Side-chain swaps in a minibinder against a Nocardia cold shock domain-containing protein

The target was a cold shock domain-containing protein from Nocardia.

Target sequence: MHAEGVRTAQGRIWRWNRKRATGIVMSTTDDQIWFGLDSLRGRNFDDINLGDAVEVEYEFAQQDSHSLRAVRITWIDN

Starting binder sequence: SYSGLSREAQRMIREREQALARIVRNIFDALERETRQRGITDPNEIRRLRREYMREAERYQEEFDQFVDDLERQEQQ

In silico complex, binder last:
Amino acid sequence: MHAEGVRTAQGRIWRWNRKRATGIVMSTTDDQIWFGLDSLRGRNFDDINLGDAVEVEYEFAQQDSHSLRAVRITWIDN
Amino acid sequence: SYSGLSREAQRMIREREQALARIVRNIFDALERETRQRGITDPNEIRRLRREYMREAERYQEEFDQFVDDLERQEQQ
Repeated sequence: MHAEGVRTAQGRIWRWNRKRATGIVMSTTDDQIWFGLDSLRGRNFDDINLGDAVEVEYEFAQQDSHSLRAVRITWIDN
Repeated sequence: SYSGLSREAQRMIREREQALARIVRNIFDALERETRQRGITDPNEIRRLRREYMREAERYQEEFDQFVDDLERQEQQ
């Protein structure tokens, strides 16, 4: 039995709904990764912008029409 | 999650979400093409250009988010 499910990708914030604290990361391999509040790890919402470069840890988990869900998002900028 | 909405509402949302995804992809592709065509390598200039393109994407996203909010509100009444 192996622990599995968490993968890492680089991408950019494609969607950000600050009211719902949800969005989409588009990875460099064209995977759409849904994210919610828990993946933001307390990042200030004012520091989240469309197009931001990020590293995302994600898992296979169904969220509405998306099959990939972020576990943790880390911003790559300076 | 949209599971509390009617099947019709969920279908409408999915259709619009798909359309939004195509629009956003086109915007990101356009940004990449312009950056490449103009040979922009200065990080500050890249950020400025990206901000311009992302303003357009934000308008479409706001429209989608408003549509969903209105639909949810309508179905609660």

All structures and changes in binding were predicted, not measured.

In step 1, swapping the binder's Gly4 to His and Asn26 to Asp left it a weaker predicted binder. Neither position, in the N-terminal loop and helix 1 respectively, engaged the target before or after, so contacts did not explain the loss. The starting sequence remained the working design.

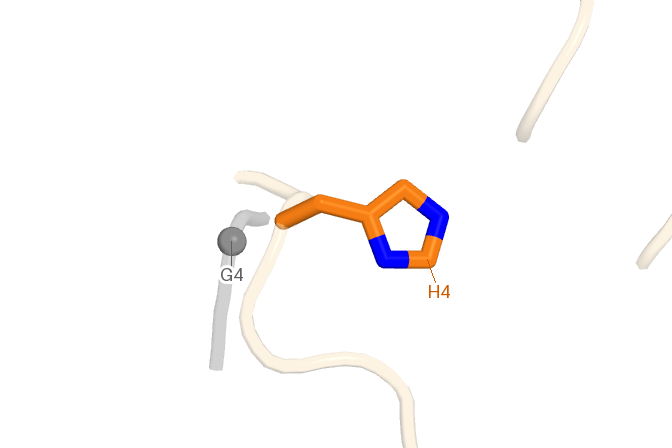
Gly4 to His, with the old residue gray and the new orange; target residues, otherwise blue, are too distant to appear. Each close-up shows one of several predicted models, with close polar atoms joined by dashes; only those that persist from model to model count as bonds in the text.

In step 2, the variant with Ala21 to Val and Glu72 to Asn ranked above the working design for predicted binding and replaced it. In helix 1, Ala21 had only grazed target Trp14, whereas the larger valine packed against it. In helix 2, Asn72 gave up a salt bridge to target Arg20. Elsewhere, binder Gln18 gained a hydrogen bond to target Gln32, and binder Phe64 and Asp65 engaged target Arg15. These gains may have outweighed the lost bridge.

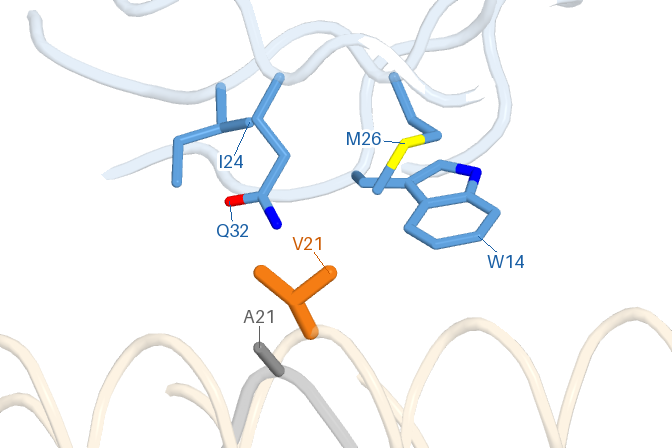
Ala21 to Val, with target Trp14, Ile24, Met26 and Gln32.

Step 3 swapped Gln10 to Lys, Ala57 to Val and Gln61 to Phe: predicted binding fell sharply. The variant could not be placed reliably on the target. Gln61, in helix 2, had hydrogen-bonded to the backbone of target Trp14 while lying against Arg15 and Leu50. A phenyl ring cannot make that bond, which may have contributed.

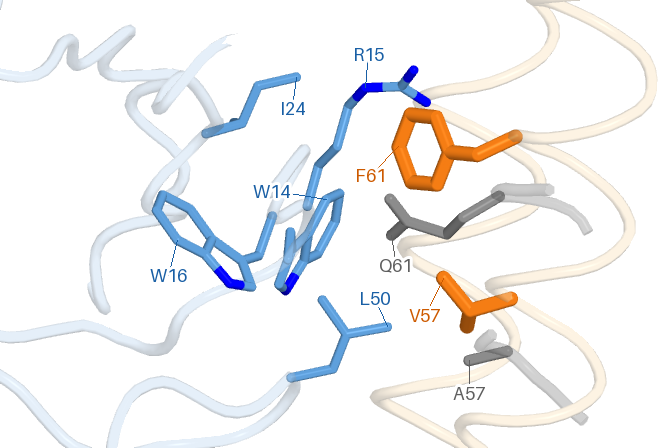
Gln61 to Phe and Ala57 to Val, with target Trp14, Arg15, Trp16 and Leu50.

Step 4 evaluated Tyr2 to Thr, Phe28 to Met and Val68 to Lys, and the result was modelled as a far looser binder than the working design. Its placement was uncertain. Of the replaced residues, only Phe28 in helix 1 had steady contacts, against target Arg12, Trp14 and Gly51. Flexible methionine may have covered that patch less well than a flat ring.

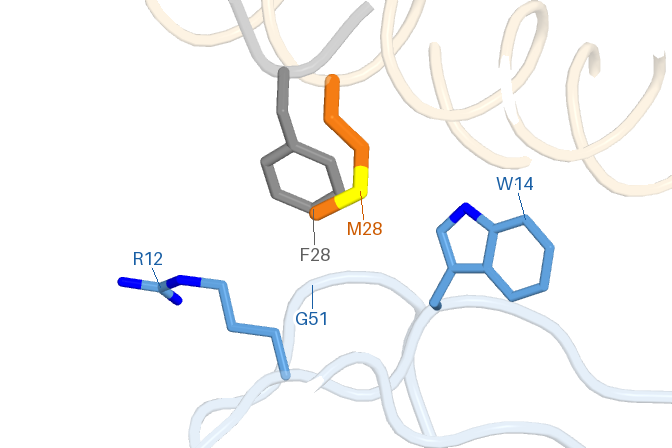
Phe28 to Met, with target Arg12, Trp14 and Gly51.

In step 5, Glu17 to Trp, Glu58 to Val and Asp65 to Tyr left a much weaker predicted binder, with no dependable model of the complex. In helix 2, Glu58 had rested on target Leu50, and Asp65 had formed a salt bridge with target Arg15. Removing acidic groups near that arginine was plausibly costly, as was adding bulky rings.

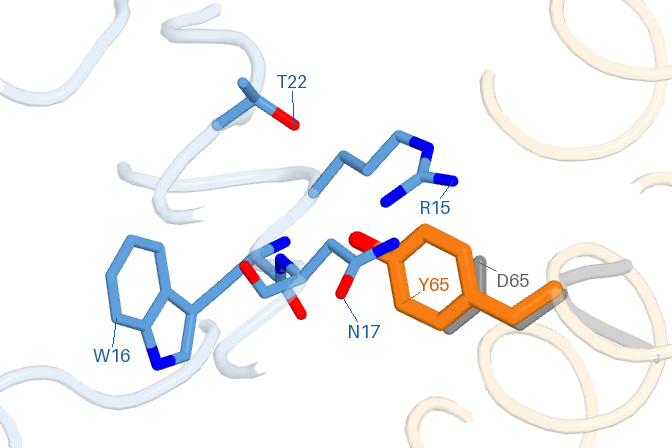
Asp65 to Tyr, laid onto the earlier design's pose, with target Arg15, Trp16 and Asn17.

In step 6, the variant with Phe28 to Tyr, Gly39 to Asn and Gln61 to Phe ranked far below the working design for predicted binding. No reliable arrangement emerged. It added a hydroxyl to the ring lying against target Trp14 and Gly51, and again removed the binder's Gln61 amide. Either change could have been responsible.

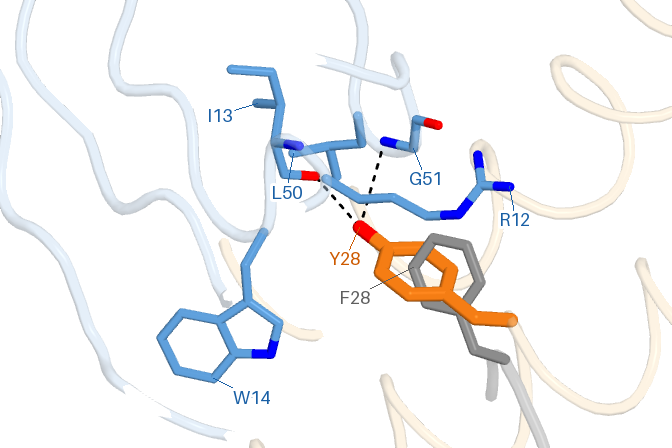
Phe28 to Tyr, with target Arg12, Trp14, Leu50 and Gly51.

Step 7 swapped Tyr2 to Gly, Leu20 to Tyr and Arg25 to Met: computed binding dropped steeply, and the binder's position became uncertain. Arg25, in helix 1, had lain against target Trp14 while pairing with Asp30. Methionine could imitate that packing but lacks the charge, a possible reason for the drop.

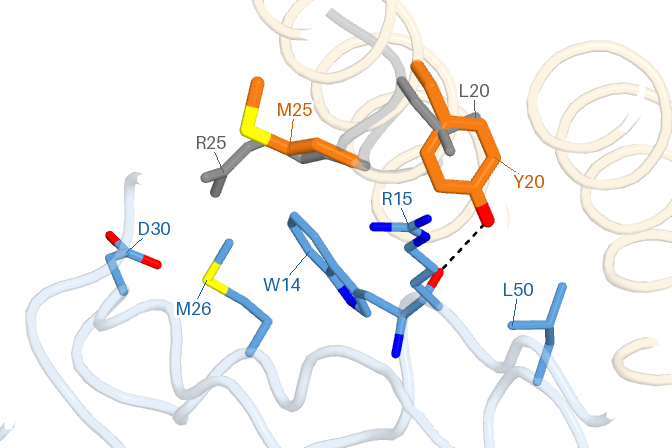
Arg25 to Met and Leu20 to Tyr, with target Trp14, Arg15 and Asp30.

Step 8 tested Glu17 to Ile, Phe28 to Gln and Asn72 to Asp, giving a binder expected to hold the target far more loosely. No trustworthy complex was obtained. Of these positions, only Phe28 had been firmly engaged, so the loss of its ring beside target Trp14 was a likely contributor.

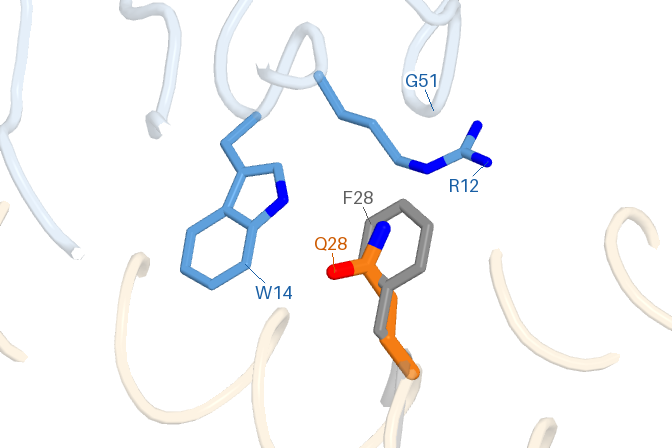
Phe28 to Gln, laid onto the earlier design's pose, with target Arg12, Trp14 and Gly51.

In step 9, Leu20 to Ile, Pro43 to Arg and Asn72 to Glu left a stronger predicted binder, which became the working design. Glu72 restored the salt bridge to target Arg20, while Ile20 and Arg43 only brushed target Arg15 and Asn78, respectively. The binder's Ser1 and Tyr2 also gained hydrogen bonds to target Asp64. The recovered charge pair probably helped, although it was not tested alone.

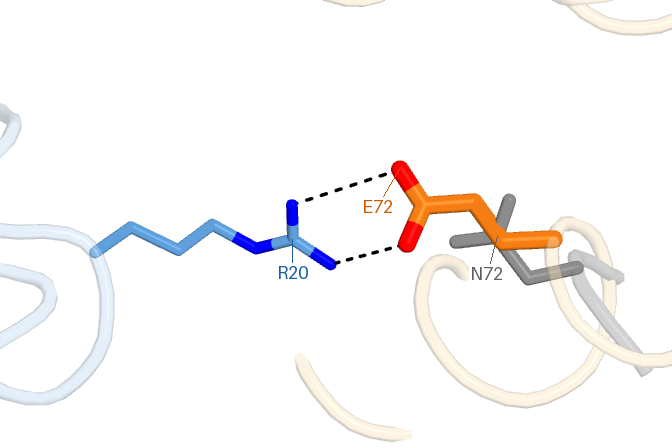
Asn72 to Glu, with target Arg20.

In step 10, the variant with Ser1 to Leu and Glu17 to Gln ranked far lower for predicted binding than the working design. It could not be positioned with confidence. Leucine lacks the hydroxyl with which Ser1 had bonded to target Asp64. Glu17, in helix 1, had touched target Ile24 and hydrogen-bonded to His66; since glutamine is similar in shape, the charge may have mattered.

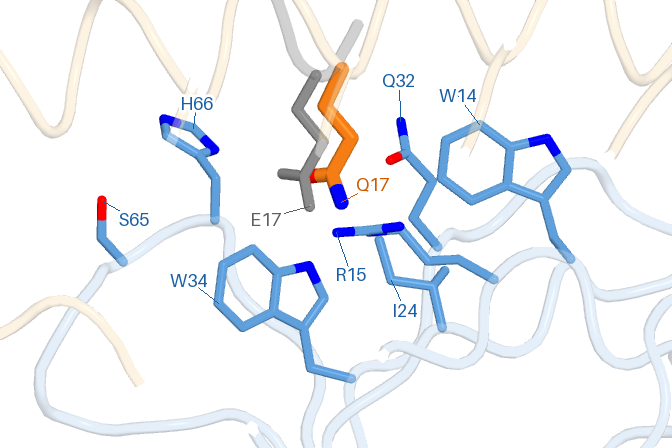
Glu17 to Gln, with target Arg15, Ile24, Ser65 and His66.

Step 11 swapped Arg25 to His, Arg50 to Gly and Phe64 to Ile: predicted binding was far down, with no well-defined complex. Histidine, shorter and mostly neutral, was unlikely to preserve the bridge from Arg25 to target Asp30. The Phe64 ring beside target Arg15 was also removed, and glycine may have destabilized helix 2.

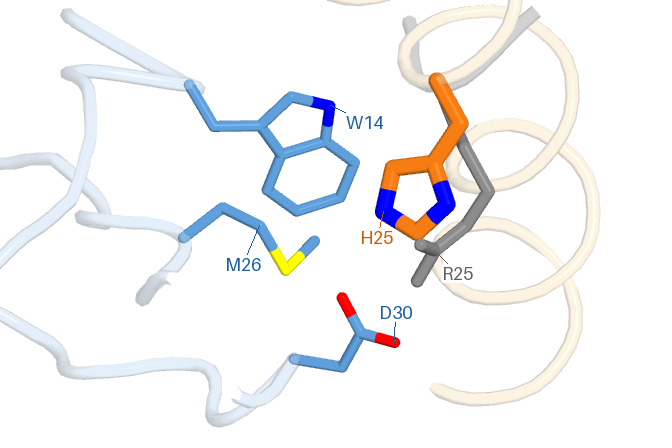
Arg25 to His, with target Trp14, Met26 and Asp30.

Step 12 evaluated Arg14 to Val, Val24 to Met and Arg47 to Leu, and the result was a tighter predicted binder, adopted as the working design. Met24, in helix 1, lay against target Trp14 as valine had, and its longer, polarizable side chain may have fitted the indole better. Binder Val14 made less contact with target Ser65 than arginine had, and position 47 still only skimmed target Asn78. The contacts alone did not explain the gain.

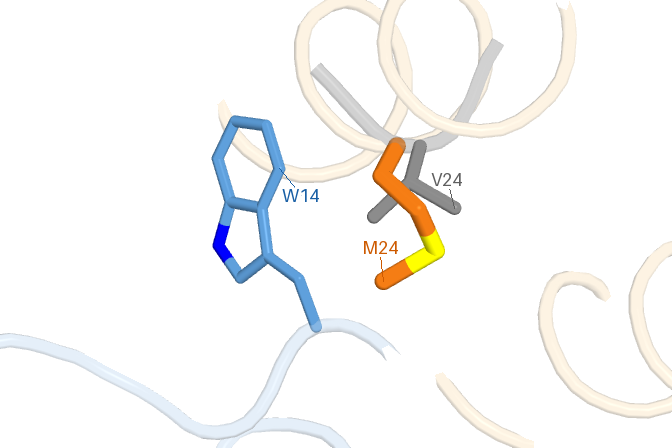
Val24 to Met, with target Trp14.

In step 13, Arg50 to His and Phe64 to Gln left an about equally good predicted binder, and the working design was retained. In helix 2, His50 rested on target Gly51, removing a like-charge approach to target Arg12 but also a hydrogen bond to the Asn78 backbone. Gln64 kept little of the former contact with target Arg15, which gained a salt bridge to binder Glu17. Gains and losses may have cancelled.

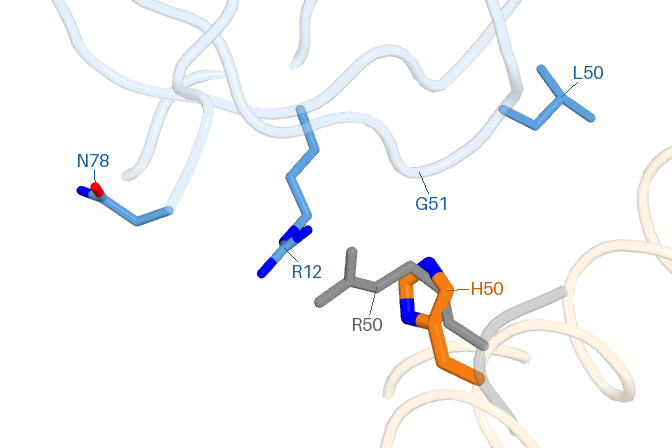
Arg50 to His, with target Arg12, Gly51 and Asn78.

In step 14, the variant with Ala57 to Ile, Val68 to Ile and Glu72 to Asn ranked far below the working design for computed binding. Both isoleucines remained marginal to the interface, and Asn72 lost the salt bridge to target Arg20. Because the same loss had accompanied an improvement in step 2, it was perhaps only part of the cause. Binder Tyr2 also lost its hydrogen bond to target Asp64.

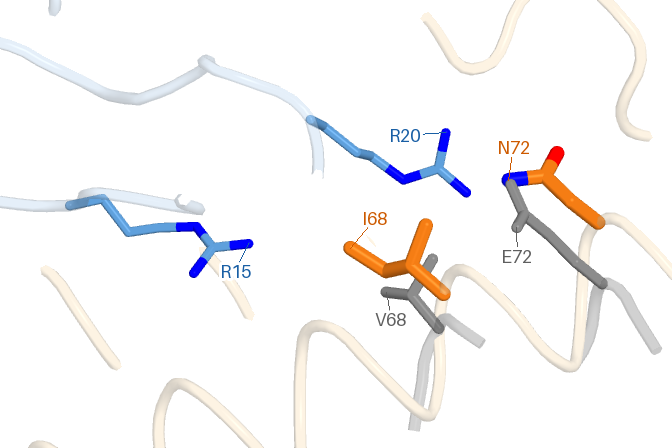
Glu72 to Asn and Val68 to Ile, with target Arg15 and Arg20.

Step 15 swapped Glu17 to Asp and Arg50 to Met: modelled binding declined greatly. The shorter Asp17 paired with target Arg15 instead of reaching Ile24 and His66. Binder Asp65 lost its own bridge to that arginine, and Gln18 its bond to target Gln32. Met50 lay on target Gly51 much as the tolerated histidine had, which pointed tentatively to position 17.

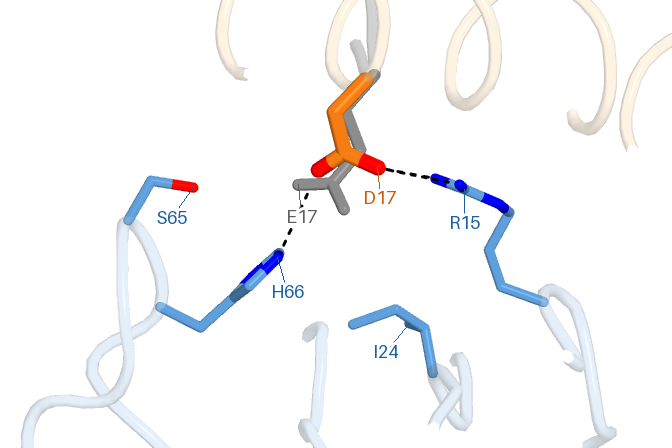
Glu17 to Asp, with target Arg15, Ile24, Ser65 and His66.

Step 16 tested Val21 to Ala, Arg25 to Lys and Arg43 to Pro, and the resulting binder was predicted to be far looser than the working design. Alanine scarcely reached target Trp14 and Gln32, where valine had packed. Lys25 stayed against Trp14 but did not bridge to target Asp30, suggesting that positive charge alone could not replace arginine's reach and geometry.

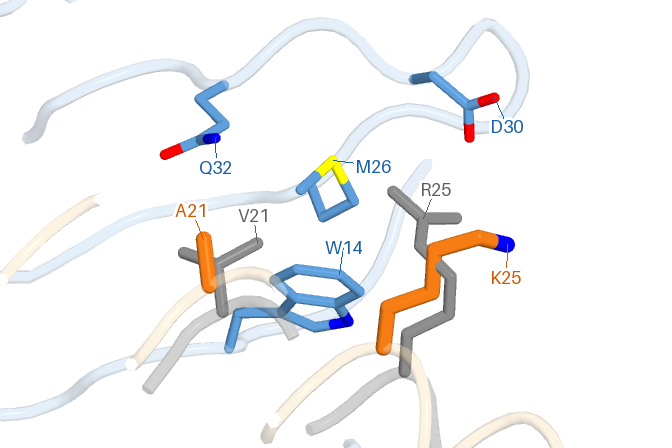
Val21 to Ala and Arg25 to Lys, with target Trp14, Asp30 and Gln32.

In step 17, Arg43 to Pro and Asp65 to Ser left a weaker predicted binder. Asp65 had paired with target Arg15 and hydrogen-bonded to Asn17, whereas the small, neutral serine only grazed Asn17. Binder Arg43 had made little contact, so the missing carboxylate seemed the likelier cause, although proline may have affected helix 2.

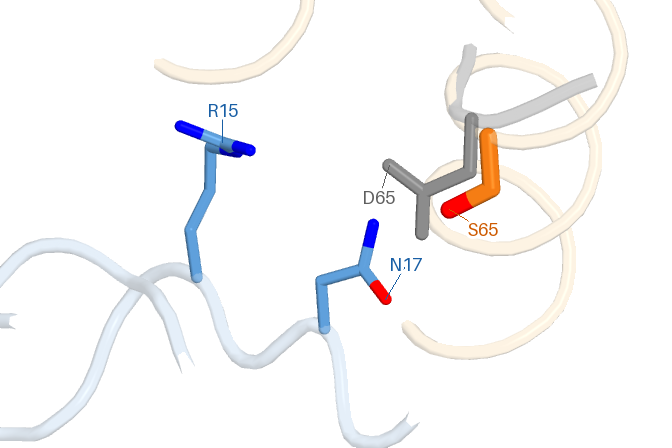
Asp65 to Ser, with target Arg15 and Asn17.

In step 18, the variant with Glu17 to Asn, Ile20 to Tyr and Met54 to Trp ranked far lower for predicted binding than the working design. Asn17 exchanged target Ile24 and His66 for hydrogen bonds to Arg15 and Gln32. Tyr20 bonded to the backbone of target Trp14, while binder Gln61 shifted from there to the backbone of target Trp16. Trp54 covered target Leu50 and Gly51 as methionine had. The new contacts may have displaced better ones.

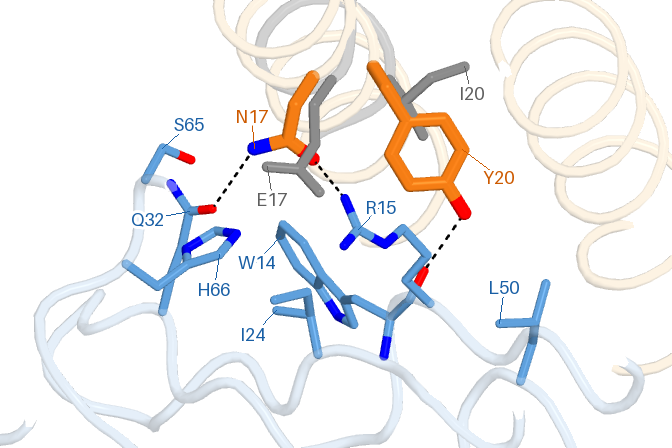
Glu17 to Asn and Ile20 to Tyr, with target Trp14, Arg15, Gln32 and His66.

Step 19 swapped Val21 to Tyr, Val68 to Glu and Asp69 to Tyr: predicted binding fell far below that of the working design. Tyr21 lay against target Arg15, Ile24 and Gln32, without valine's contact to Trp14, and binder Gln18 lost its bond to Gln32. Tyr69 forfeited a salt bridge to target Arg20. New bridges from Glu68 to target Arg15 and Arg20 apparently did not compensate.

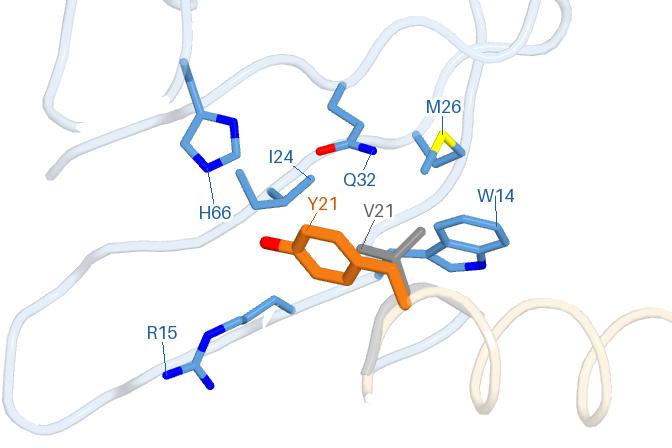
Val21 to Tyr, with target Trp14, Arg15, Ile24 and Gln32.

The best design overall was the one from step 12, which ranked far above the start for predicted binding and had a confidently modelled interface. It carried Arg14 to Val, Leu20 to Ile, Ala21 to Val, Val24 to Met, Pro43 to Arg and Arg47 to Leu.

Final binder sequence: SYSGLSREAQRMIVEREQAIVRIMRNIFDALERETRQRGITDRNEILRLRREYMREAERYQEEFDQFVDDLERQEQQ

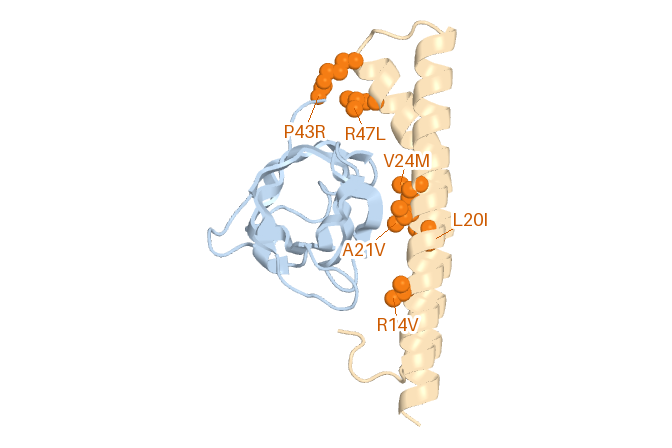
The final complex, with the target pale blue, the binder pale orange and side chains that differ from the start as orange spheres.

Because every step combined swaps, the preferences of single positions were inferred. The predictions favored close packing around target Trp14 from helix 1: a compact hydrophobic residue such as valine at binder position 21, methionine at 24, phenylalanine at 28, and an arginine at 25 that also reached target Asp30. On helix 2, they favored Met54 and Glu58 against target Leu50, glutamine at 61 to bond with the target backbone, and acidic residues at 65, 69 and 72 facing target Arg15 and Arg20. The preferred interface also kept hydrogen bonds from binder Glu17 to target His66, from Gln18 to target Gln32, and from Ser1 and Tyr2 to target Asp64.

Binder positions 50 and 64 tolerated histidine and glutamine together. By contrast, the predictions disfavored every variant that replaced Glu17, Arg25, Phe28 or Gln61, even conservatively at the first three, and those that put tyrosine at 20 or 21 or removed the acid at 65 or 69. They generally favored modest hydrophobic changes within the existing polar network over new aromatic bulk.